Nanobody design against an ImmA/IrrE family metallo-endopeptidase

The surface this nanobody covers on its target, an ImmA/IrrE family metallo-endopeptidase from Flaviflexus, is a largely hydrophobic patch of strands, bordered by a proline-containing loop and by polar side chains from helices.

Target sequence: MTESDLIAALEDAGVHVVFLPYPKPGSYWHAHQLIVIDARLSSRWQRCTLAHEAVHAWYGHEGPCAPETEAWVDERAAGLLVTEQAYARAEWLHGPDVHAIADELDVTPWVIEAFQRTLRRVA

Starting nanobody: QVQLQESGGGLVQPGGSLRLSCAASGTDEPLPLLGWYRQAPGKERELVASIFEDGTTYYAESVEGRFTISRDNVKNTLYLQMNSLKPEDTAMYYCRDFVSRSWGQGTQVTVSS

The predicted pose of the binder on its target:
Amino acid sequence: MTESDLIAALEDAGVHVVFLPYPKPGSYWHAHQLIVIDARLSSRWQRCTLAHEAVHAWYGHEGPCAPETEAWVDERAAGLLVTEQAYARAEWLHGPDVHAIADELDVTPWVIEAFQRTLRRVA
Amino acid sequence: QVQLQESGGGLVQPGGSLRLSCAASGTDEPLPLLGWYRQAPGKERELVASIFEDGTTYYAESVEGRFTISRDNVKNTLYLQMNSLKPEDTAMYYCRDFVSRSWGQGTQVTVSS
Repeated sequence: MTESDLIAALEDAGVHVVFLPYPKPGSYWHAHQLIVIDARLSSRWQRCTLAHEAVHAWYGHEGPCAPETEAWVDERAAGLLVTEQAYARAEWLHGPDVHAIADELDVTPWVIEAFQRTLRRVA
Repeated sequence: QVQLQESGGGLVQPGGSLRLSCAASGTDEPLPLLGWYRQAPGKERELVASIFEDGTTYYAESVEGRFTISRDNVKNTLYLQMNSLKPEDTAMYYCRDFVSRSWGQGTQVTVSS
């Protein structure tokens, strides 16, 4: 999904998205239906961070989440950003090099790491 | 409908100080994210400072150390203390509520000898 697609879907669901300088990459404020993304991040990092916060919003997470929940959120966000077909092609080209695949697919390394975790769990 | 009203602008000499206020009405709830923007003639509106309900703040580099943003959650009022004012701070200053995307009418700050 593109950043614009994510923003439109969130706004349609009543979740506001704001970009401004912020001490963390992003946050979801459940009580206010608000996502904040650090405007100083690159476009790639903003889009990936937005996908992460969008998952929190869609599942209605309130406040700090356990590390397992954060890892699960990263996996769902990766599924929004990366297709199995695009990943398989990038891995064929670069091997399992997380940074090379991330650059090829225009996502952050943590998205690729999360995507790889989902592949390892599939039976 | 959130309504925003700025006050406290005026004419001041370089090195002087002003304190801007922004009163919010049309809501009983504290607003989660408020900010000050400014717009000089012929330029785009730019973010000067922002503050969250929990007190987390941001400042543009051009004003850091000279301006202080604060808020009163009981009164739903936003403040901007502007010290060591320079001619380049001359602008219309606007209050913004980021969630409702509301703007105030603006208050003029003019820094001139």

Numbering is sequential along each chain, with no antibody scheme applied. The target's strands contribute H16, V18, L20, W29, L34 and V36, the loop contributes P21, Y22 and P23, and the helices add E11 and H32. All structures and binding effects here are computed rather than measured, and may be mistaken. Each round starts from the best design so far, called the parent.

Round 1. F98M replaces a CDR3 phenylalanine that lies against target V18 and L20. The change seems to do little to predicted binding, and the parent stays. Methionine keeps L20 but gives up V18, which suggests that a flexible hydrophobic chain can roughly stand in for the ring.

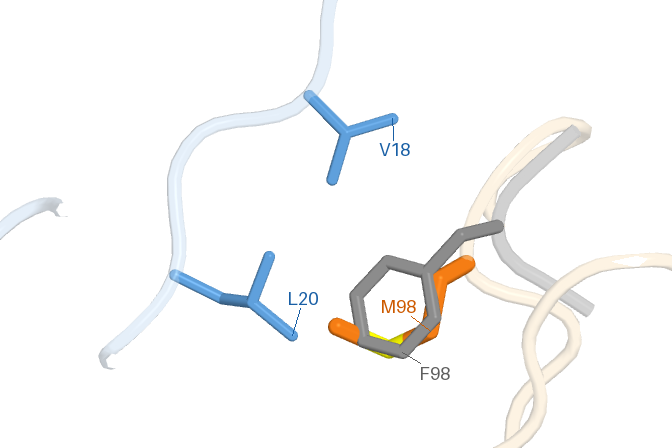
F98M beside target V18 and L20, with the old side chain gray, the new one orange and target residues blue. Only one of the repeated predictions is pictured each time, with dashes for its possible hydrogen bonds; some don't hold up in repeat predictions, and the text doesn't count them.

Round 2. F52A and Y58D replace two CDR2 aromatics, the first resting on target Y22, W29 and V36, the second on P21. The pair greatly weakens predicted affinity and is dropped. The binder can no longer be placed reliably. Losing so much nonpolar surface is a plausible cause, though the two effects cannot be separated.

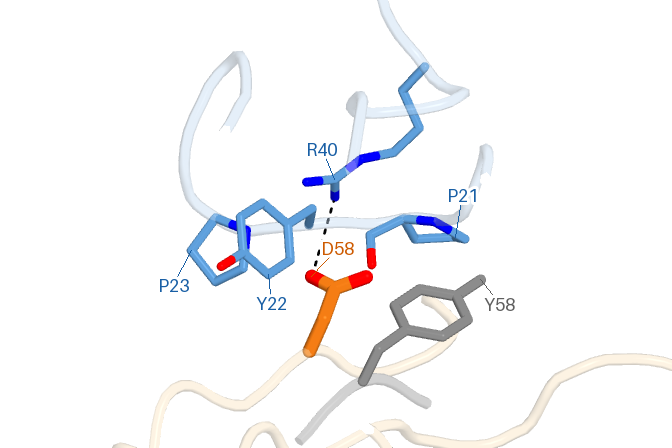
Y58D with target P21, Y22, P23 and R40.

Round 3. F98L and V99M alter CDR3, where F98 covers target V18 and L20 and V99 meets target H16. Judged against the parent, they confer diminished predicted binding and are not kept. The modelled arrangement is too uncertain to supply contacts. Both new residues are hydrophobic, so shape probably matters in this loop too.

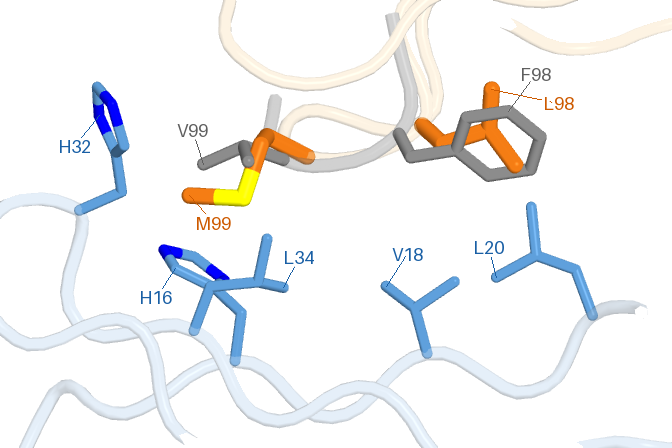
F98L and V99M with target H16, V18, L20, H32 and L34.

Round 4. P32V changes the CDR1 proline that touches target H32, and F98T removes the ring over target V18 and L20. This binder is predicted to underperform the parent by a wide margin, with no dependable placement. Small, polar threonine may cover the strands poorly, but losing the proline could also contribute.

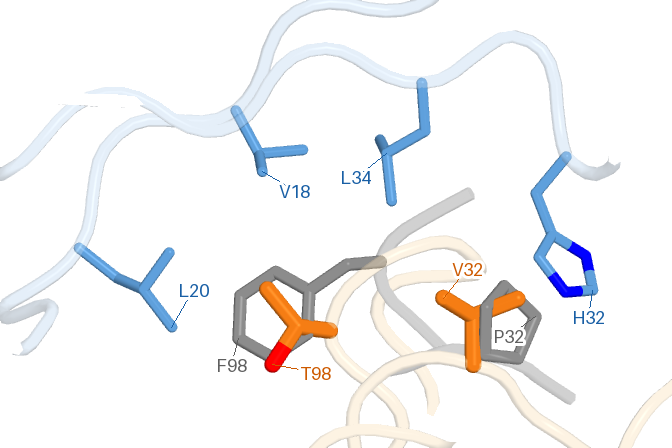
P32V and F98T with target V18, L20, H32 and L34.

Round 5. R101K replaces the CDR3 arginine that forms a salt bridge with target E11. Swapping in lysine is expected to make a stronger binder, and this design becomes the parent. The positive charge remains, but the lysine makes no consistent contact with the target in this model, so the contacts do not explain the gain.

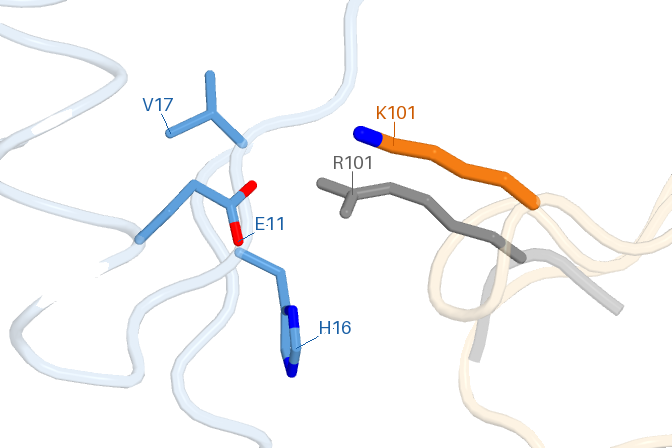
R101K with target E11, H16 and V17.

Round 6. P32F and Y58G replace the CDR1 proline against target H32 and the CDR2 tyrosine against target P21. The binder shows a large predicted gain in affinity, and both replacements join K101 in the parent. F32 spreads across target W29, H32 and L34, while G58 only grazes P21. The binder also shifts: its framework L47 moves from target P21 to L20, its T56 reaches P23, and its V99 meets H32. Binder F52 leaves W29, and binder E53 loses its hydrogen bond to H32. The new ring's packing is an attractive explanation, but removing the tyrosine may also help the binder settle, and neither replacement is tested alone.

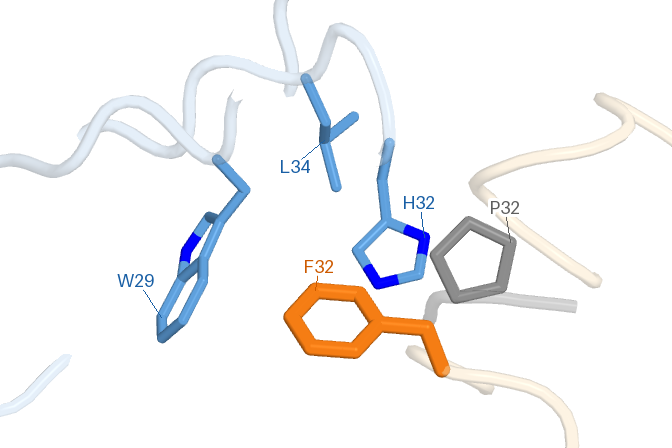
P32F with target W29, H32 and L34.

Round 7. S50F enlarges a CDR2 serine that only brushes target L20 and P21. The change seems to hurt predicted binding and is dropped. F50 does press against both residues, and binder L47 and F52 regain target P21 and W29, respectively. However, F52 loses V36 and binder T56 loses P23. The added bulk probably displaces packing worth more than it supplies.

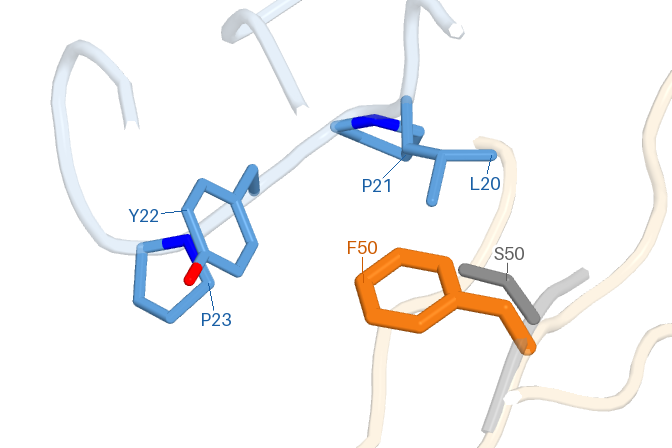
S50F with target L20, P21, Y22 and P23.

Round 8. K101R restores the CDR3 arginine. In the current parent, the lysine forms a salt bridge with target E11 and leans on H16. The reversal leaves predicted affinity about as it is, so lysine stays. Arginine makes the same contacts, suggesting that either cation serves in this arrangement.

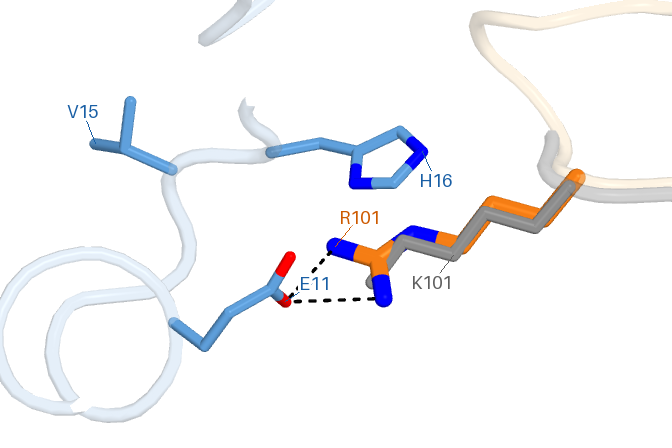
K101R with target E11, V15 and H16.

Round 9. F52L replaces the CDR2 ring now seated among target L20, Y22 and V36. Compared with the parent, it confers sharply diminished predicted binding. Leucine retains only a glancing contact with Y22. Hydrophobicity alone appears insufficient here, and the site probably needs the reach and flat face of phenylalanine.

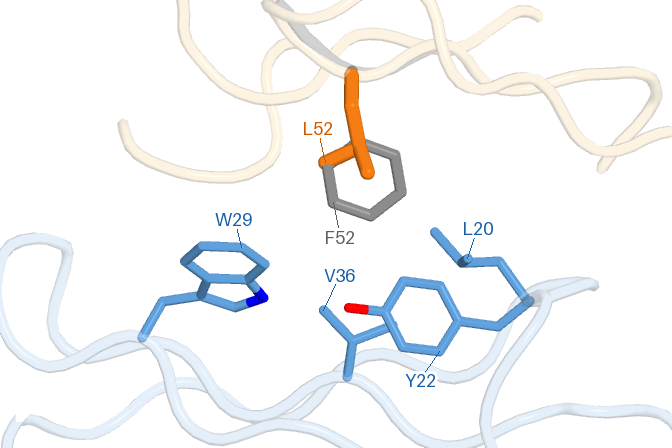
F52L with target L20, Y22, W29 and V36.

Round 10. F98N and V99E put polar groups into CDR3, where F98 covers target V18 and L20 and V99 touches H32. The binder falls far short of the parent in predicted affinity. N98 finds no stable partner, while E99 hydrogen-bonds to target H32. Binder L47 picks up P21, but K101 loses its salt bridge to E11. The new hydrogen bond apparently cannot repay the lost packing and charge pairing.

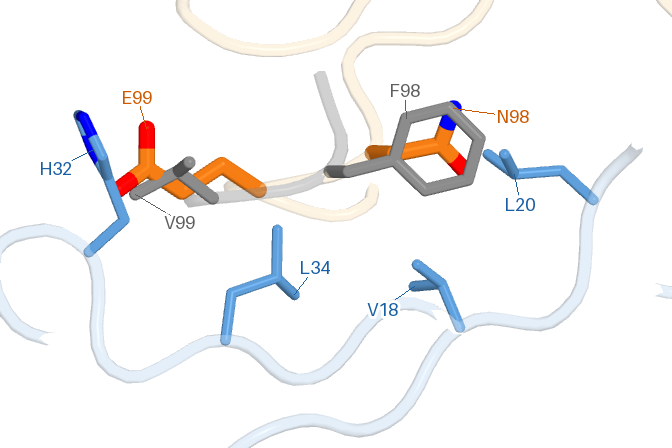
F98N and V99E with target V18, L20, H32 and L34.

Round 11. V99Q changes only the CDR3 valine against target H32. Swapping in glutamine is predicted to leave a much weaker binder. Q99 both touches H32 and hydrogen-bonds to it, so the contacts alone do not account for the loss. One possibility is that partly burying a longer polar side chain costs more in lost hydration than the bond returns, which would also fit the earlier glutamate.

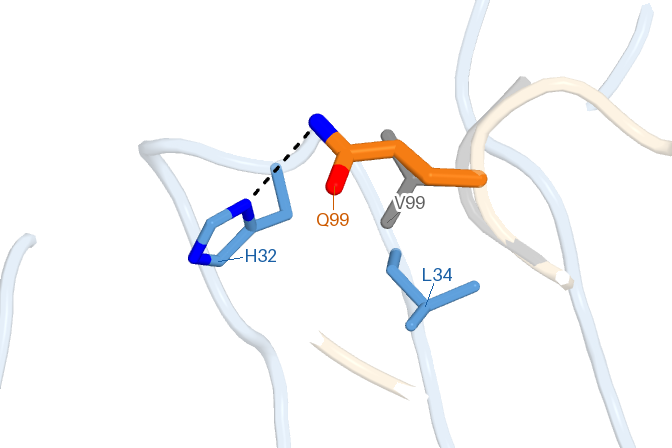
V99Q with target H32 and L34.

Round 12. F32L replaces the CDR1 ring on target W29, H32 and L34, and Y59I replaces a CDR2 tyrosine that skims P21. Afterwards the binder shows a large computed loss in affinity. L32 holds W29 and H32 but misses L34, while I59 remains marginal. Reduced coverage by L32 is a plausible cause, although this pair does not isolate it.

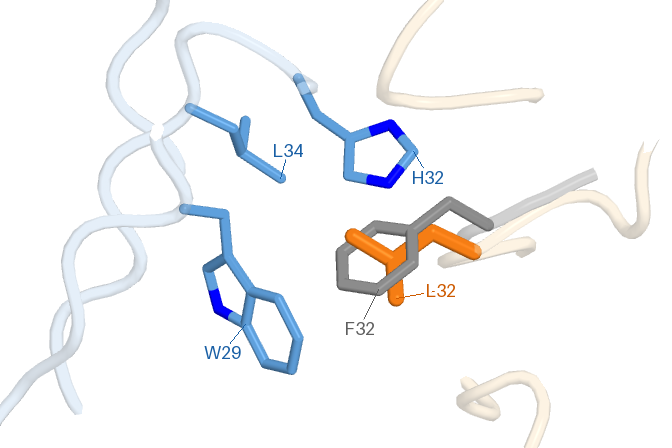
F32L with target W29, H32 and L34.

Round 13. F32D puts aspartate in place of that same ring over target W29, H32 and L34. The change seems to hurt predicted binding badly, and no trustworthy binding geometry emerges. A short, charged side chain is probably costly to bury against tryptophan and leucine, and it offers little of the ring's surface.

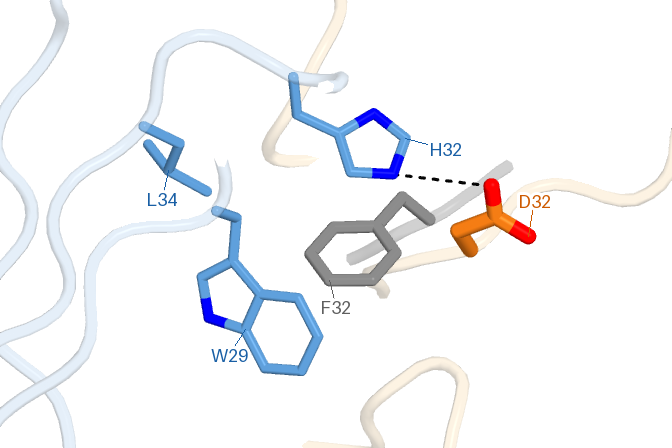
F32D with target W29, H32 and L34.

Round 14. Y59L changes only the CDR2 tyrosine at the fringe of target P21. It leaves modelled affinity essentially unchanged, and the parent is retained. Leucine is just as peripheral as tyrosine. This tolerance points toward F32L as the trouble in round 12, although leucine and isoleucine need not behave alike at binder position 59.

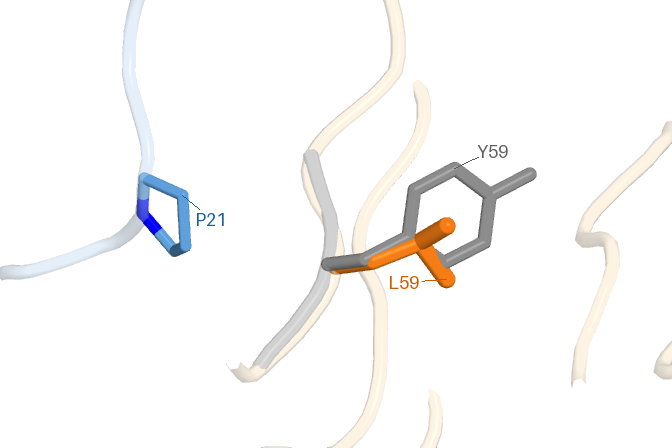
Y59L with target P21.

Round 15. F52V and T56S shrink two CDR2 residues, the ring against target L20, Y22 and V36 and the threonine against P23. Relative to the parent, they confer greatly diminished predicted binding. The binder's position is uncertain. Valine presumably falls short as leucine did, and losing the threonine's methyl group may add to the cost.

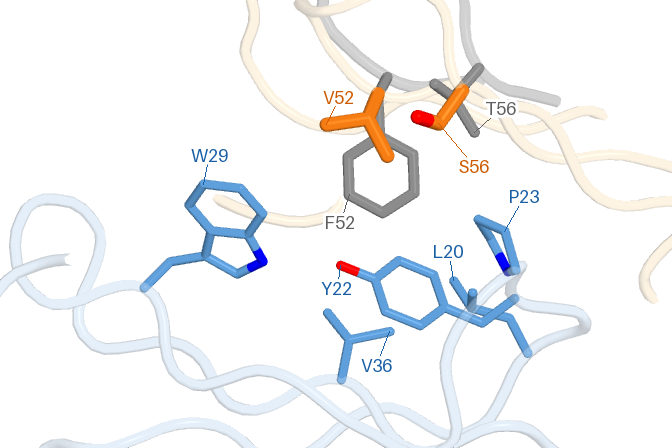
F52V and T56S with target L20, Y22, P23, W29 and V36.

Round 16. F52I and T56S again replace the binder residues covering target L20, Y22, V36 and P23. This binder is predicted to underperform the parent heavily, also without a clear docking arrangement. Isoleucine's extra carbon brings no rescue, consistent with a need for the ring, though the share due to S56 remains unknown.

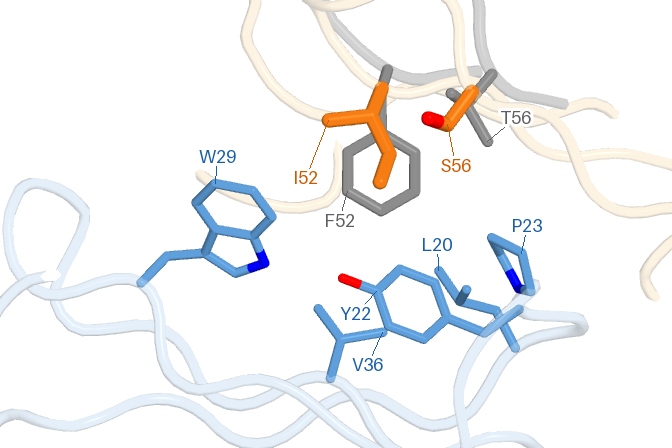
F52I and T56S with target L20, Y22, P23, W29 and V36.

Round 17. F32E puts a charge where CDR1 meets target W29, H32 and L34, and F52Y adds a hydroxyl to the CDR2 ring on L20, Y22 and V36. Together they are expected to leave a far weaker binder. No reliable contacts can be read. Glutamate probably suffers as aspartate did, so this round says little about the tyrosine.

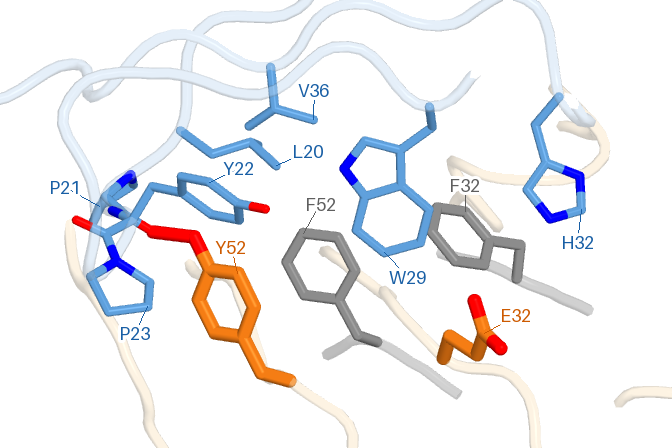
F32E and F52Y with target L20, P21, Y22, P23, W29, H32 and V36.

Round 18. L33I changes the CDR1 leucine on target L20, while F52Y modifies the ring against L20, Y22 and V36. After these replacements, predicted affinity drops far below the parent's. I33 only grazes target L20, L34 and V36. Y52 keeps target Y22 and hydrogen-bonds to the backbone of P21, but loses L20 and V36. Both positions loosen their hold on the strands, and either could underlie the loss.

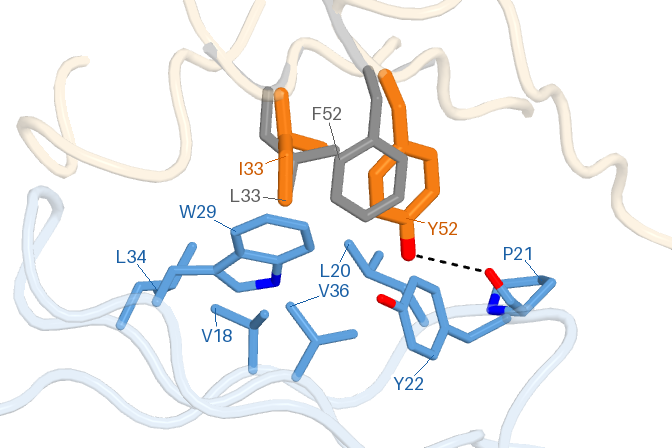
L33I and F52Y with target V18, L20, P21, Y22, W29, L34 and V36.

Round 19. L33S shortens the CDR1 leucine on target L20, and F98W enlarges the CDR3 ring on V18 and L20. The combination seems to hurt predicted binding severely, and the binder has no well-defined placement. Serine may leave L20 poorly covered, tryptophan may crowd the interface, or both.

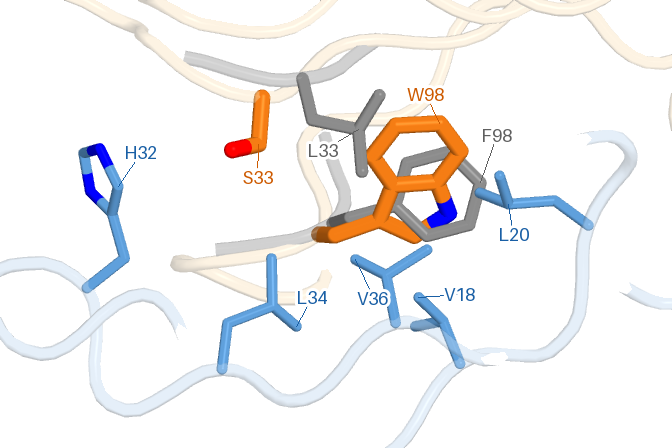
L33S and F98W with target V18, L20, H32, L34 and V36.

The best design overall is the parent from round 6, carrying P32F, Y58G and R101K. It is predicted to bind far better than the starting nanobody, and its interface is modelled with confidence.

Final nanobody: QVQLQESGGGLVQPGGSLRLSCAASGTDEPLFLLGWYRQAPGKERELVASIFEDGTTGYAESVEGRFTISRDNVKNTLYLQMNSLKPEDTAMYYCRDFVSKSWGQGTQVTVSS

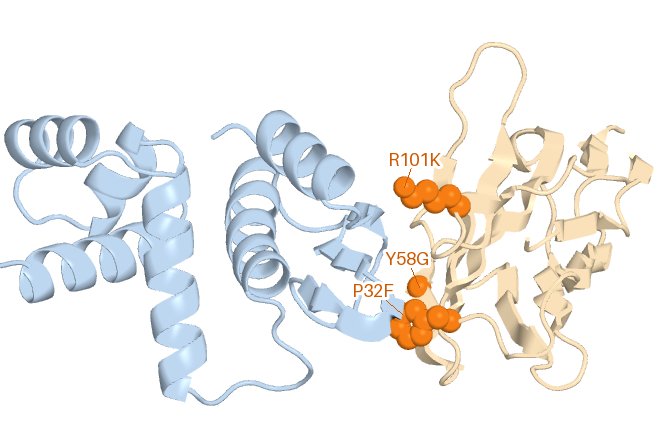
The final complex, with the target pale blue, the binder pale orange and the side chains that differ from the start as orange spheres.

Against this target, the predictions favor closely fitted hydrophobic cover over the strands and their aromatic neighbours. They favor phenylalanine at binder position 32, across target W29, H32 and L34, and at position 52, among target L20, Y22 and V36. Binder position 98 suits phenylalanine over target V18 and L20, with methionine tolerated in the starting design. Binder L33 and L47 complete the cover of L20, V99 provides a small nonpolar partner for H32, and T56 rests on P23. Lysine or arginine at binder position 101 pairs with target E11. Glycine at binder position 58 is favored in company with F32, and position 59 accepts leucine.

The predictions disfavor acidic residues at binder position 32, aliphatic replacements at 52, longer polar side chains at 99 and a bulky ring at 50. Tyrosine at 52 and changes to L33 also fare poorly, though they are tried only in pairs. In these models, a new hydrogen bond or extra contact is no reason to give up nonpolar packing that already fits.